# Nanobody edits at a methyltransferase domain interface

The target is a methylated-DNA-[protein]-cysteine S-methyltransferase DNA binding domain-containing protein.

Target sequence: MTPFQRKVYALLKKVPKGKVTTYGALAKKLKSSPRAVGQALRVNPYAPKVPCHRVVSSDGSIGGFRGKTQGKAVREKIGLLRKEGIKIINGRVEKSSFSF

Starting nanobody, numbered sequentially along the chain: QVQLVESGGGLVQPGRSLRLSCAASGYSLSISYVAWYRQAPGKQRELVASITWAGYIKYADSVKGRFTISRDNGKNTVYLQMNSLKPEDTAVYYCNVMADEYWGQGTQVTVSS

Predicted structure:
């Protein structure tokens, strides 16, 4: 596990059930890029203790929602977030659900 | 509380196939890192295959092209399809969740002519 991955996971552990953050917000706090954050989350071996499912796009959309990677995966992520009490309207997480 | 049950092991001839299953109860695999490890007699436990929530898959070099890990969230189960089995694949196979956090009891795979 790289030092960068360690920093991403430590920060993400602070996002509680019922809240989300974004790739951009994580990247900003770490003076990095959303792409680098995304790669760290993609290989996360500590899910869900390190809750990478609580990371969404900066516009509140569930990643890949209109970008084609989805169907089943996006529906599963939406279901998980709703089960945690997150309100999702028209494919977007409500602003009040953002931790940072 | 968290229970992982491996199944699908057995004795098979070289070149045959087996499919291992890891079923979870008391825990959802849908957002979890899941891995298959194996341990042969006198050897250290080694990673065979792993899958992250995002769908990133890793294989040991010795099994690439022959083994396939997959996840069925509807059944709360992770599979290891093992094709073209060789005697060196003989081991106890273990399901692991969250990088060493939870382990199953293991299922024996024996490949012998």
């Amino acid at each position: 596990m790289t030092p960068f991955q360690r920093k991403v996971y430590a920060l993400l552990k602070k996002v509680p059930k019922g809240k989300v953050t974004t790739y951009g917000a994580l990247a900003k706090k770490l003076k990095s890029s959303p792409r680098a954050v995304g790669q760290a989350l993609r290989v996360n071996p500590y899910a869900p203790k390190v809750p990478c499912h609580r990371v969404v796009s900066s516009d509140g959309s569930i990643g890949g929602f209109r970008g084609k990677t989805q169907g089943k995966a996006v529906r599963e992520k939406i279901g998980l977030l709703r089960k945690e009490g997150i309100k999702i309207i028209n494919g977007r997480v409500e602003k009040s659900s953002f931790s940072f | 509380q968290v229970q992982l049950v491996e199944s699908g092991g057995g004795l098979v001839q070289p070149g045959r196939s087996l499919r291992l299953s890891c079923a979870a109860s008391g825990y959802s695999l849908s957002i979890s890192y899941v891995a298959w490890y194996r341990q042969a007699p006198g050897k250290q436990r080694e990673l065979v295959a792993s899958i992250t929530w995002a769908g990133y898959i890793k294989y040991a070099d010795s099994v690439k092209g022959r083994f396939t890990i997959s996840r069925d969230n509807g059944k709360n189960t992770v599979y290891l399809q093992m094709n073209s089995l060789k005697p060196e694949d003989t081991a106890v196979y273990y399901c692991n969740v969250m990088a060493d956090e939870y382990w199953g009891q293991g299922t024996q795979v024996t490949v012998s002519s």

All structures and outcomes are computed predictions, and none has been confirmed by experiment.

Mutant 1. W53F and A54F, both in CDR2 of the starting design, are together predicted to improve binding. Phe53 keeps the tryptophan's contacts with target Cys52 and His53, exchanges Lys77 for Phe65 and Leu80, and adds a backbone hydrogen bond to Arg66. Ala54 reaches only target Arg42, whereas Phe54 also meets Leu41, Cys52 and Phe65. The paired rings probably cover this largely nonpolar patch more fully. This mutant becomes the template, the design on which further edits are made.

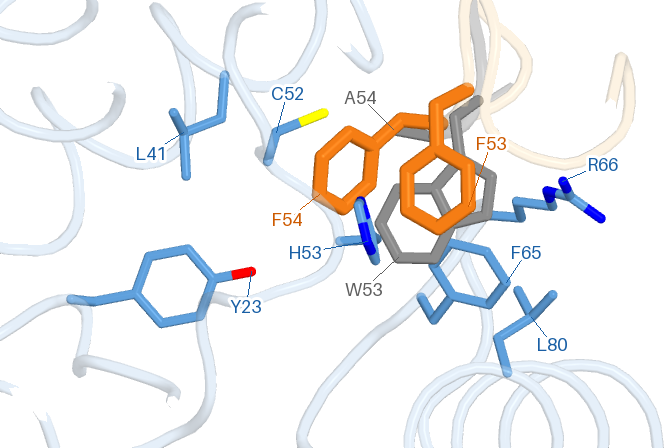
W53F and A54F near target Leu41, Cys52, His53 and Phe65, with old side chains gray, new ones orange and target residues blue. The close-ups each come from a single predicted structure, whose polar contacts are dashed; some don't hold up in repeat predictions, and the text doesn't count them.

Mutant 2. Y33S in CDR1 with F53L is computed to be unfavorable. Ser33 preserves the tyrosine's contacts and adds a hydrogen bond to the backbone of target Asn44. Leu53 gains target Ala47 but gives up His53 and Leu80, and binder Ile31 also loses target His53. These losses may outweigh the new interactions, and the template stays.

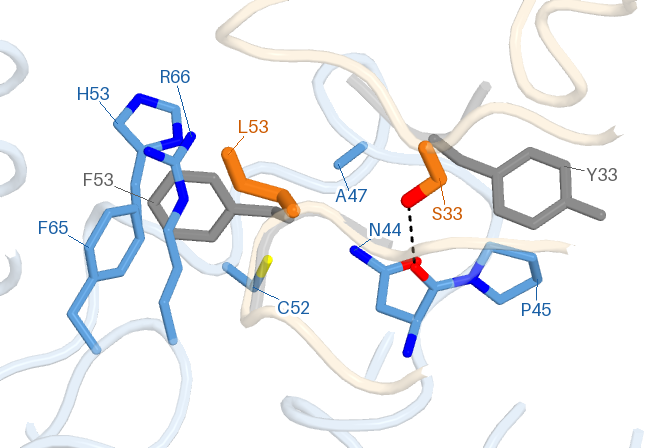
F53L and Y33S beside target Asn44, Pro45, Cys52 and His53.

Mutant 3. With S30D, Y33D, F54L and A99Y, predicted binding is much weaker. The edits span all three binding loops, and no reliable complex emerges. In the template, Tyr33 and Ala99 both lie against target Pro45, so a charge at one or a bulky ring at the other may fit poorly.

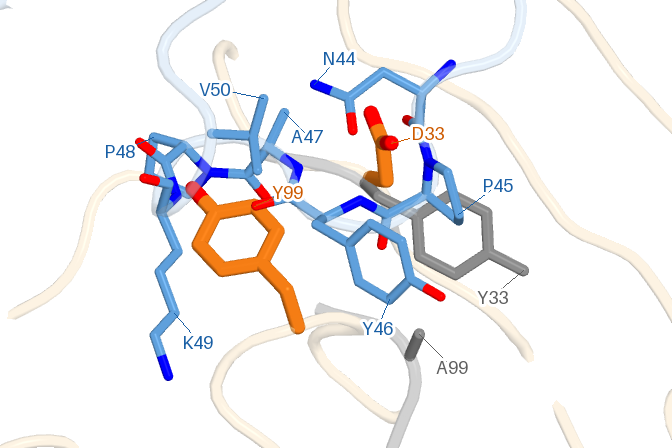
A99Y and Y33D laid onto the template's pose, near target Pro45, Tyr46 and Ala47.

Mutant 4. S28T, S30A and S32A in CDR1, with G55D in CDR2, are computed to be favorable. Where glycine has no steady contact, Asp55 forms a salt bridge with target Arg66. Ala30 settles against target Leu80, which serine only grazes, while Thr28 and Ala32 make marginal contacts. Binder Phe53 gains target Lys77, and binder Met98 gains target Tyr46. Charge pairing and closer nonpolar contact may both contribute, and all four edits enter the template.

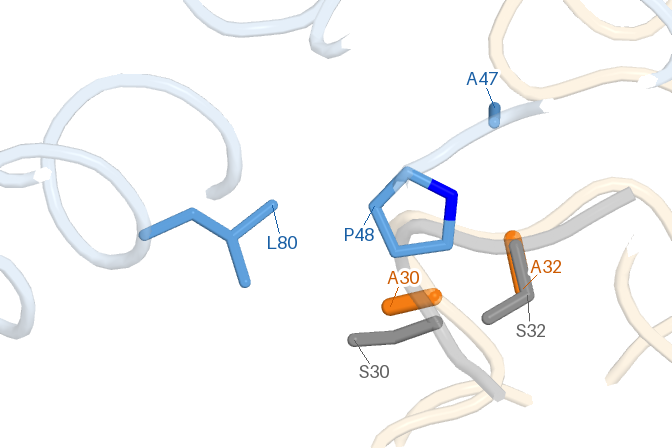
S30A and S32A with target Ala47, Pro48 and Leu80.

Mutant 5. F53N with Y56F is predicted to impair binding severely. Phe56 retains the tyrosine's contacts with target Arg42 and Val43. Asn53 keeps the backbone hydrogen bond to target Arg66 but loses the ring's packing against Cys52, His53, Phe65 and Lys77. The small polar side chain at 53 is therefore the likelier cause.

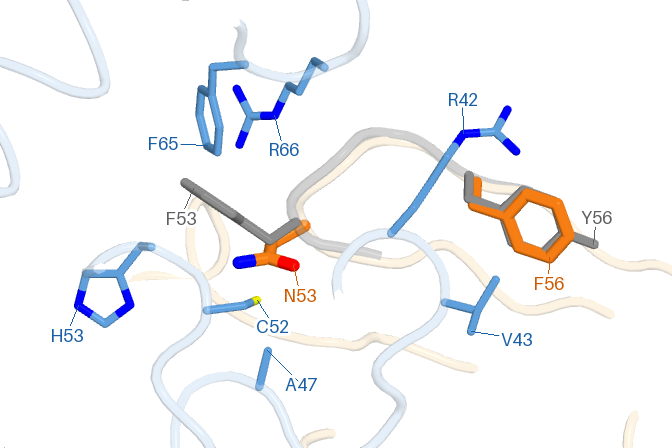
F53N and Y56F near target Arg42, Val43, His53 and Phe65.

Mutant 6. Predicted binding is far weaker after A32Y, T52E, F53L and F54G. The binder cannot be placed with confidence, so its new contacts are unknown. The edits remove both phenylalanine rings from CDR2, along with the threonine that hydrogen-bonds to the backbone of target Arg42, plausibly undoing much of this loop's fit.

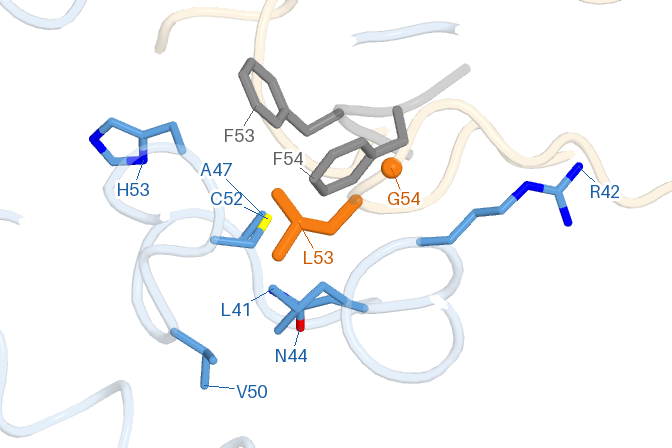
F53L and F54G superimposed on the template's pose, beside target Leu41, Arg42, Cys52 and His53.

Mutant 7. The combination of I31K, Y33I, Y56K and A99D is computed to be highly unfavorable, and its bound arrangement is uncertain. In the template, Ile31 rests against target Pro48, His53 and Leu80, Tyr56 against target Arg42 and Val43, and Ala99 against target Tyr46. Charges at these packing positions may be costly to shield from water.

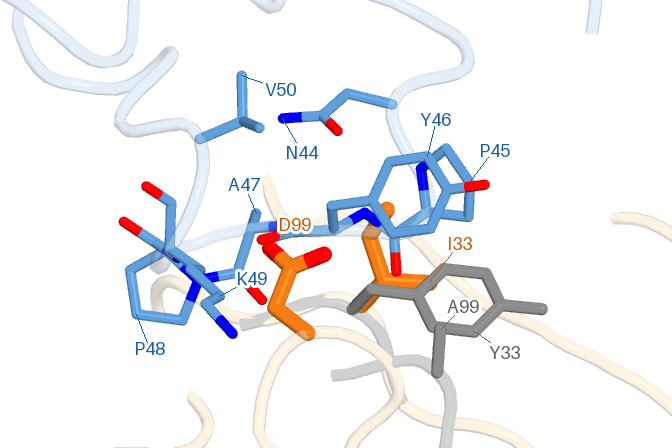
A99D and Y33I placed on the template's pose, with target Pro45, Tyr46 and Pro48.

Mutant 8. Y33D and F54M are predicted to impair binding greatly. No dependable pose is available to explain this. The pair removes one aromatic ring from target Pro45 and another from the patch around target Leu41 and Phe65, and neither a short carboxylate nor a flexible methionine offers the same flat surface.

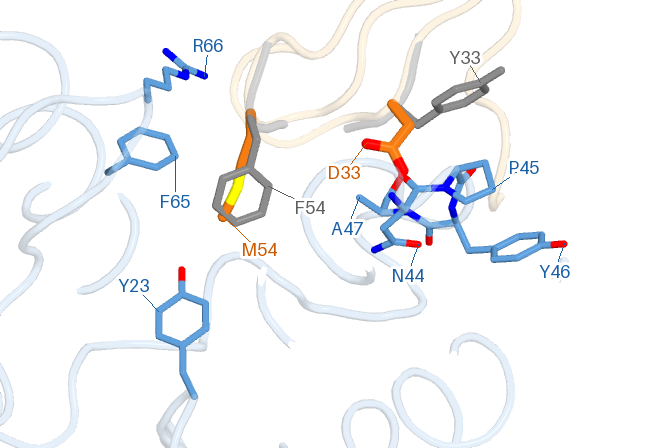
F54M and Y33D overlaid on the template's pose, near target Tyr23, Pro45 and Phe65.

Mutant 9. Y27W, F54V, D55M and Y56P make predicted binding much weaker, leaving the complex unresolved. Valine has less reach than Phe54, methionine cannot form the salt bridge to target Arg66, and proline may distort CDR2. Trp27 also adds bulk where Tyr27 meets target Pro48. These possible causes cannot be separated.

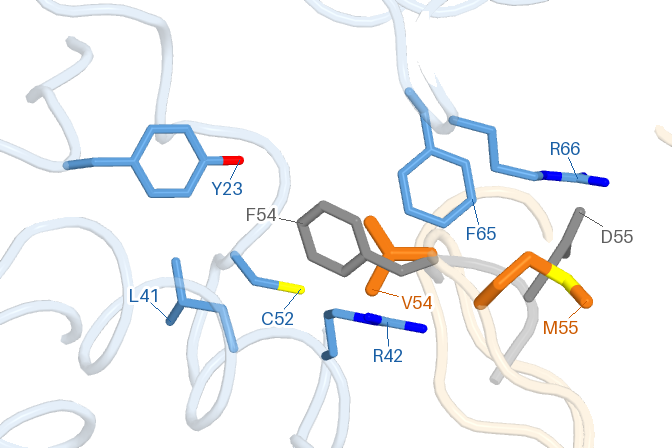
F54V and D55M with target Leu41, Arg42, Phe65 and Arg66.

Mutant 10. F53R paired with D55G is computed to be strongly unfavorable, with no trustworthy placement of the binder. Arginine replaces a ring that sits near target Arg66 and Lys77, while glycine removes a neighboring negative charge. Electrostatic repulsion may thus compound the loss of aromatic packing.

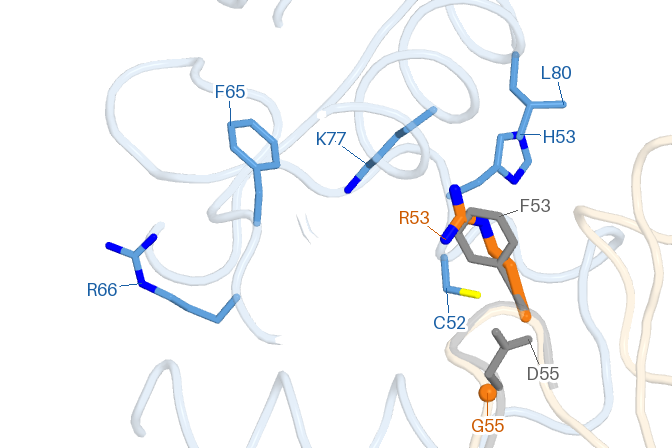
F53R and D55G beside target His53, Phe65, Arg66 and Lys77.

Mutant 11. F54Y and A99G leave predicted binding about the same. Tyr54 keeps the phenylalanine's contacts and adds hydrogen bonds to target Tyr23 and the backbone of target Cys52. In CDR3, Gly99 loses target Tyr46, and Met98 loses target Tyr46 and Ala47. Gains in one loop may offset losses in the other, and mutant 4 remains the template.

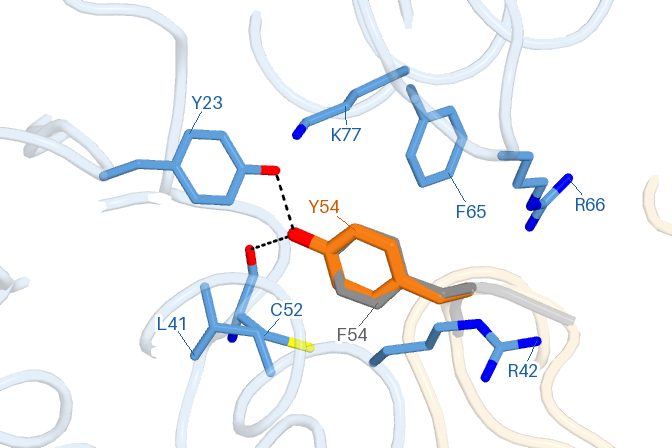
F54Y among target Tyr23, Leu41, Cys52 and Phe65.

Mutant 12. A30S, F53Y, D55G and M98G are together computed to be roughly neutral. Tyr53 holds only target Cys52 and His53, the salt bridge to target Arg66 disappears, and binder Ser30 and Gly98 merely brush the surface. The thinner contacts do not explain the result, but it suggests that neither Asp55 nor Met98 is indispensable. The edits are not kept.

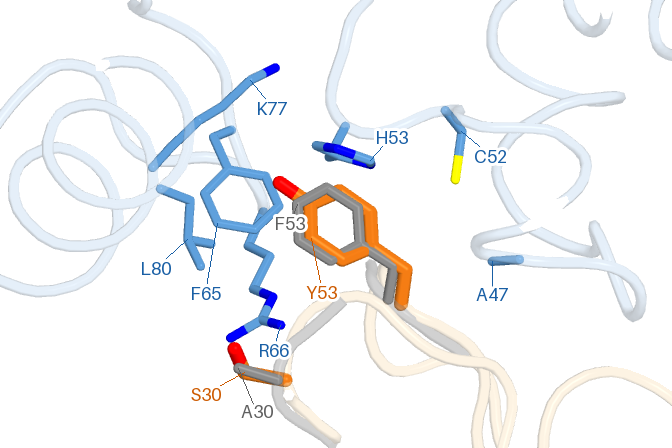
F53Y and A30S near target Cys52, His53, Arg66 and Leu80.

Mutant 13. With A32L and A99I, predicted binding is weaker. Leu32 makes fuller contact with target Pro48, and Ile99 still meets target Tyr46. However, binder Tyr33 loses its backbone hydrogen bond with target Ala47, and binder Met98 loses target Tyr46 and Ala47. The larger side chains may hold the binder away from this target loop.

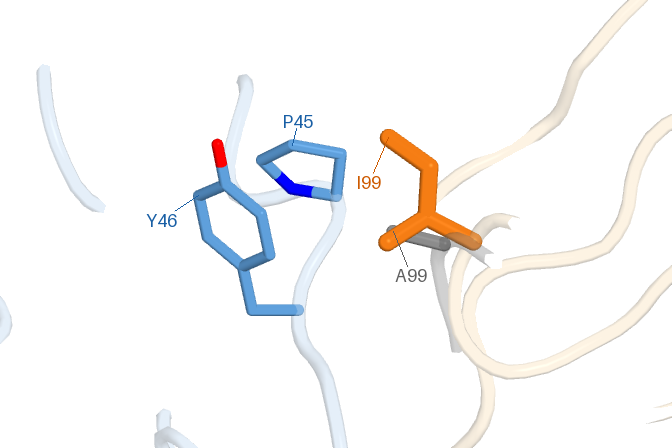
A99I next to target Pro45 and Tyr46.

Mutant 14. A32M with F53L is predicted to impair binding sharply. Met32 presses against target Pro48, which alanine only skims. Leu53 keeps the ring's contacts except target Lys77, and binder Met98 loses target Tyr46. Such modest changes do not account for so large an effect, although bulk at 32 and a nonaromatic 53 both recur in unfavorable mutants.

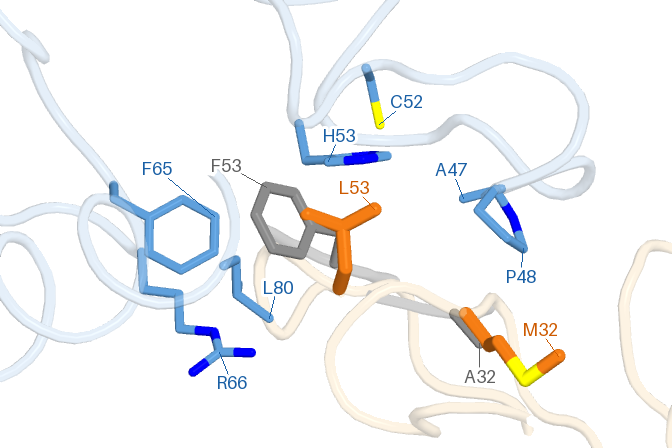
F53L and A32M with target Pro48, Cys52, His53 and Phe65.

Mutant 15. A30Y, F54L, D55W and M98L are computed to be very unfavorable. Leu54 retains only target Arg42, Trp55 forfeits the salt bridge, and Leu98 hardly reaches the target. Tyr30 meets target Glu76 in place of Leu80. Even the unedited Phe53 loses target Phe65 and Arg66, which suggests that CDR2 is displaced.

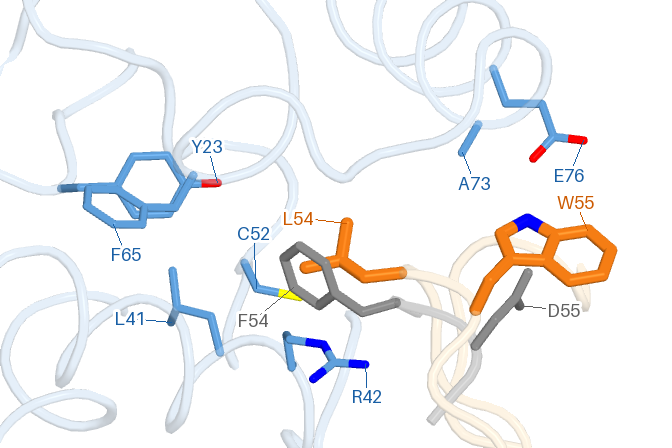
F54L and D55W near target Arg42, Phe65, Ala73 and Glu76.

Mutant 16. Predicted binding is much weaker with A32V, F54Y, D55S and M98W. Tyr54 forms the same hydrogen bonds as in mutant 11, so the cause probably lies elsewhere. Ser55 lacks the salt bridge, Trp98 keeps only target Tyr46, and Val32 engages target Pro48 while binder Tyr27 loses it. Crowding around that proline is one possible explanation.

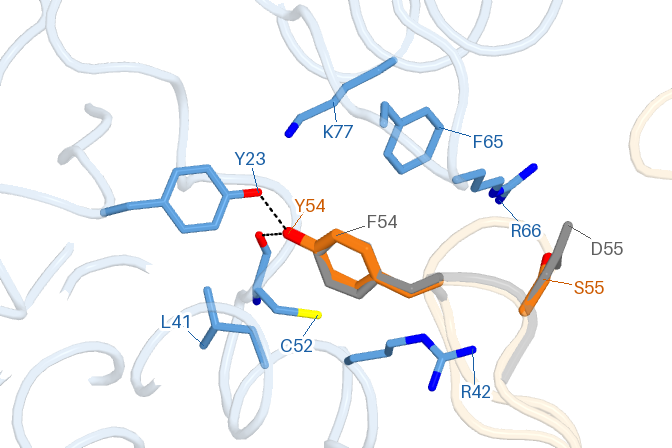
F54Y and D55S beside target Tyr23, Cys52 and Arg66.

Mutant 17. Y33L, F53L, D55E and A99L are predicted to impair binding heavily, and no credible complex is obtained. Glu55 conserves the negative charge, but leucines replace the rings facing target Pro45 and His53 and the small alanine beside target Tyr46. Shape may matter at these sites as well as hydrophobicity.

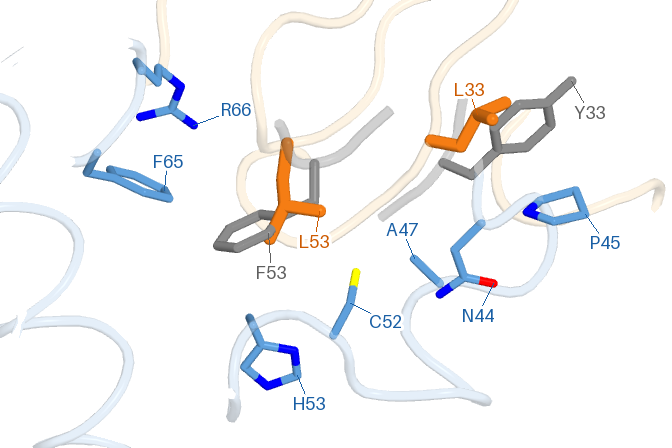
F53L and Y33L with target Pro45, Ala47, His53 and Phe65.

Mutant 18. The set I31F, Y33N, D55G and Y56R is computed to be strongly unfavorable, and the binder's position is again uncertain. Phe31 may crowd the isoleucine's site by target His53 and Leu80, while Asn33 offers no ring to target Pro45. Arg56 would bring positive charge toward target Arg42 just as binder Asp55 is removed.

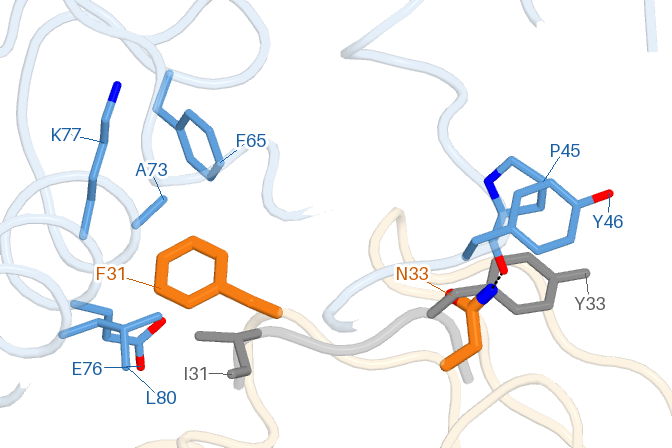
I31F and Y33N shown with target Pro45, Tyr46, Lys77 and Leu80.

Mutant 19. With Y33F and M98R, predicted binding is stronger. Phe33 preserves the contact with target Pro45 and the backbone hydrogen bond with target Ala47, so the hydroxyl appears unnecessary. Arg98 gives up methionine's packing along target Tyr46 to Lys49 and sits at the fringe, while binder Ala99 gains a backbone hydrogen bond to target Lys49. That bond may contribute, but neither edit can be credited alone. Both enter the template.

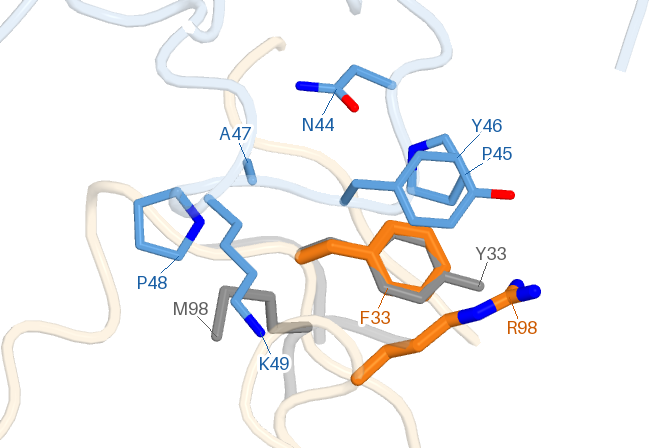
Y33F and M98R along target Pro45, Tyr46, Ala47 and Lys49.

Mutant 19 is the best design overall, with predicted binding far stronger than at the start and a confidently modelled interface. It carries S28T, S30A, S32A, Y33F, W53F, A54F, G55D and M98R.

Final sequence: QVQLVESGGGLVQPGRSLRLSCAASGYTLAIAFVAWYRQAPGKQRELVASITFFDYIKYADSVKGRFTISRDNGKNTVYLQMNSLKPEDTAVYYCNVRADEYWGQGTQVTVSS

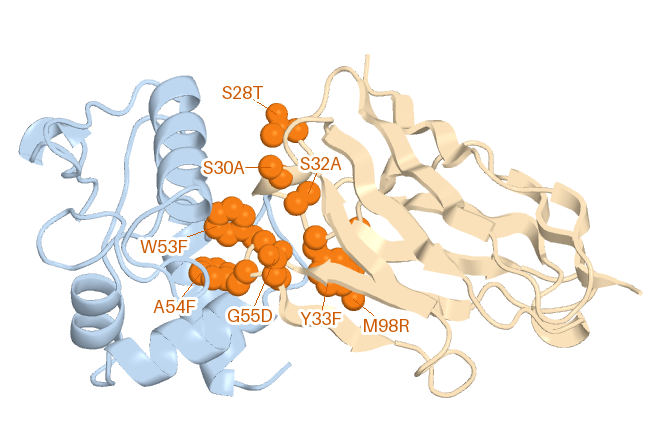
The whole final complex, with the target pale blue, the binder pale orange and side chains that differ from the start as orange spheres.

The predictions favor a binder with adjacent aromatic rings at CDR2 positions 53 and 54, covering target Leu41, Arg42, Cys52, His53 and Phe65. Phenylalanine suits both positions, and tyrosine appears tolerated at either. Binder Thr52 and Tyr56 support these rings by engaging target Arg42 and Val43. Aspartate at 55 complements target Arg66, although that salt bridge does not seem essential.

Along the target loop from Pro45 to Lys49, the predictions favor a close approach that permits backbone hydrogen bonds, with an aromatic ring at binder position 33 and small side chains at 32 and 99. Binder Tyr27, Ala30 and Ile31 supply nonpolar contact around target Pro48 and Leu80, while position 98 need not pack tightly. The changes to avoid, all inferred from combined edits, are nonaromatic residues at 33, 53 or 54, added bulk at 32 or 99, and positive charge at 53 or 56 near the target's arginines.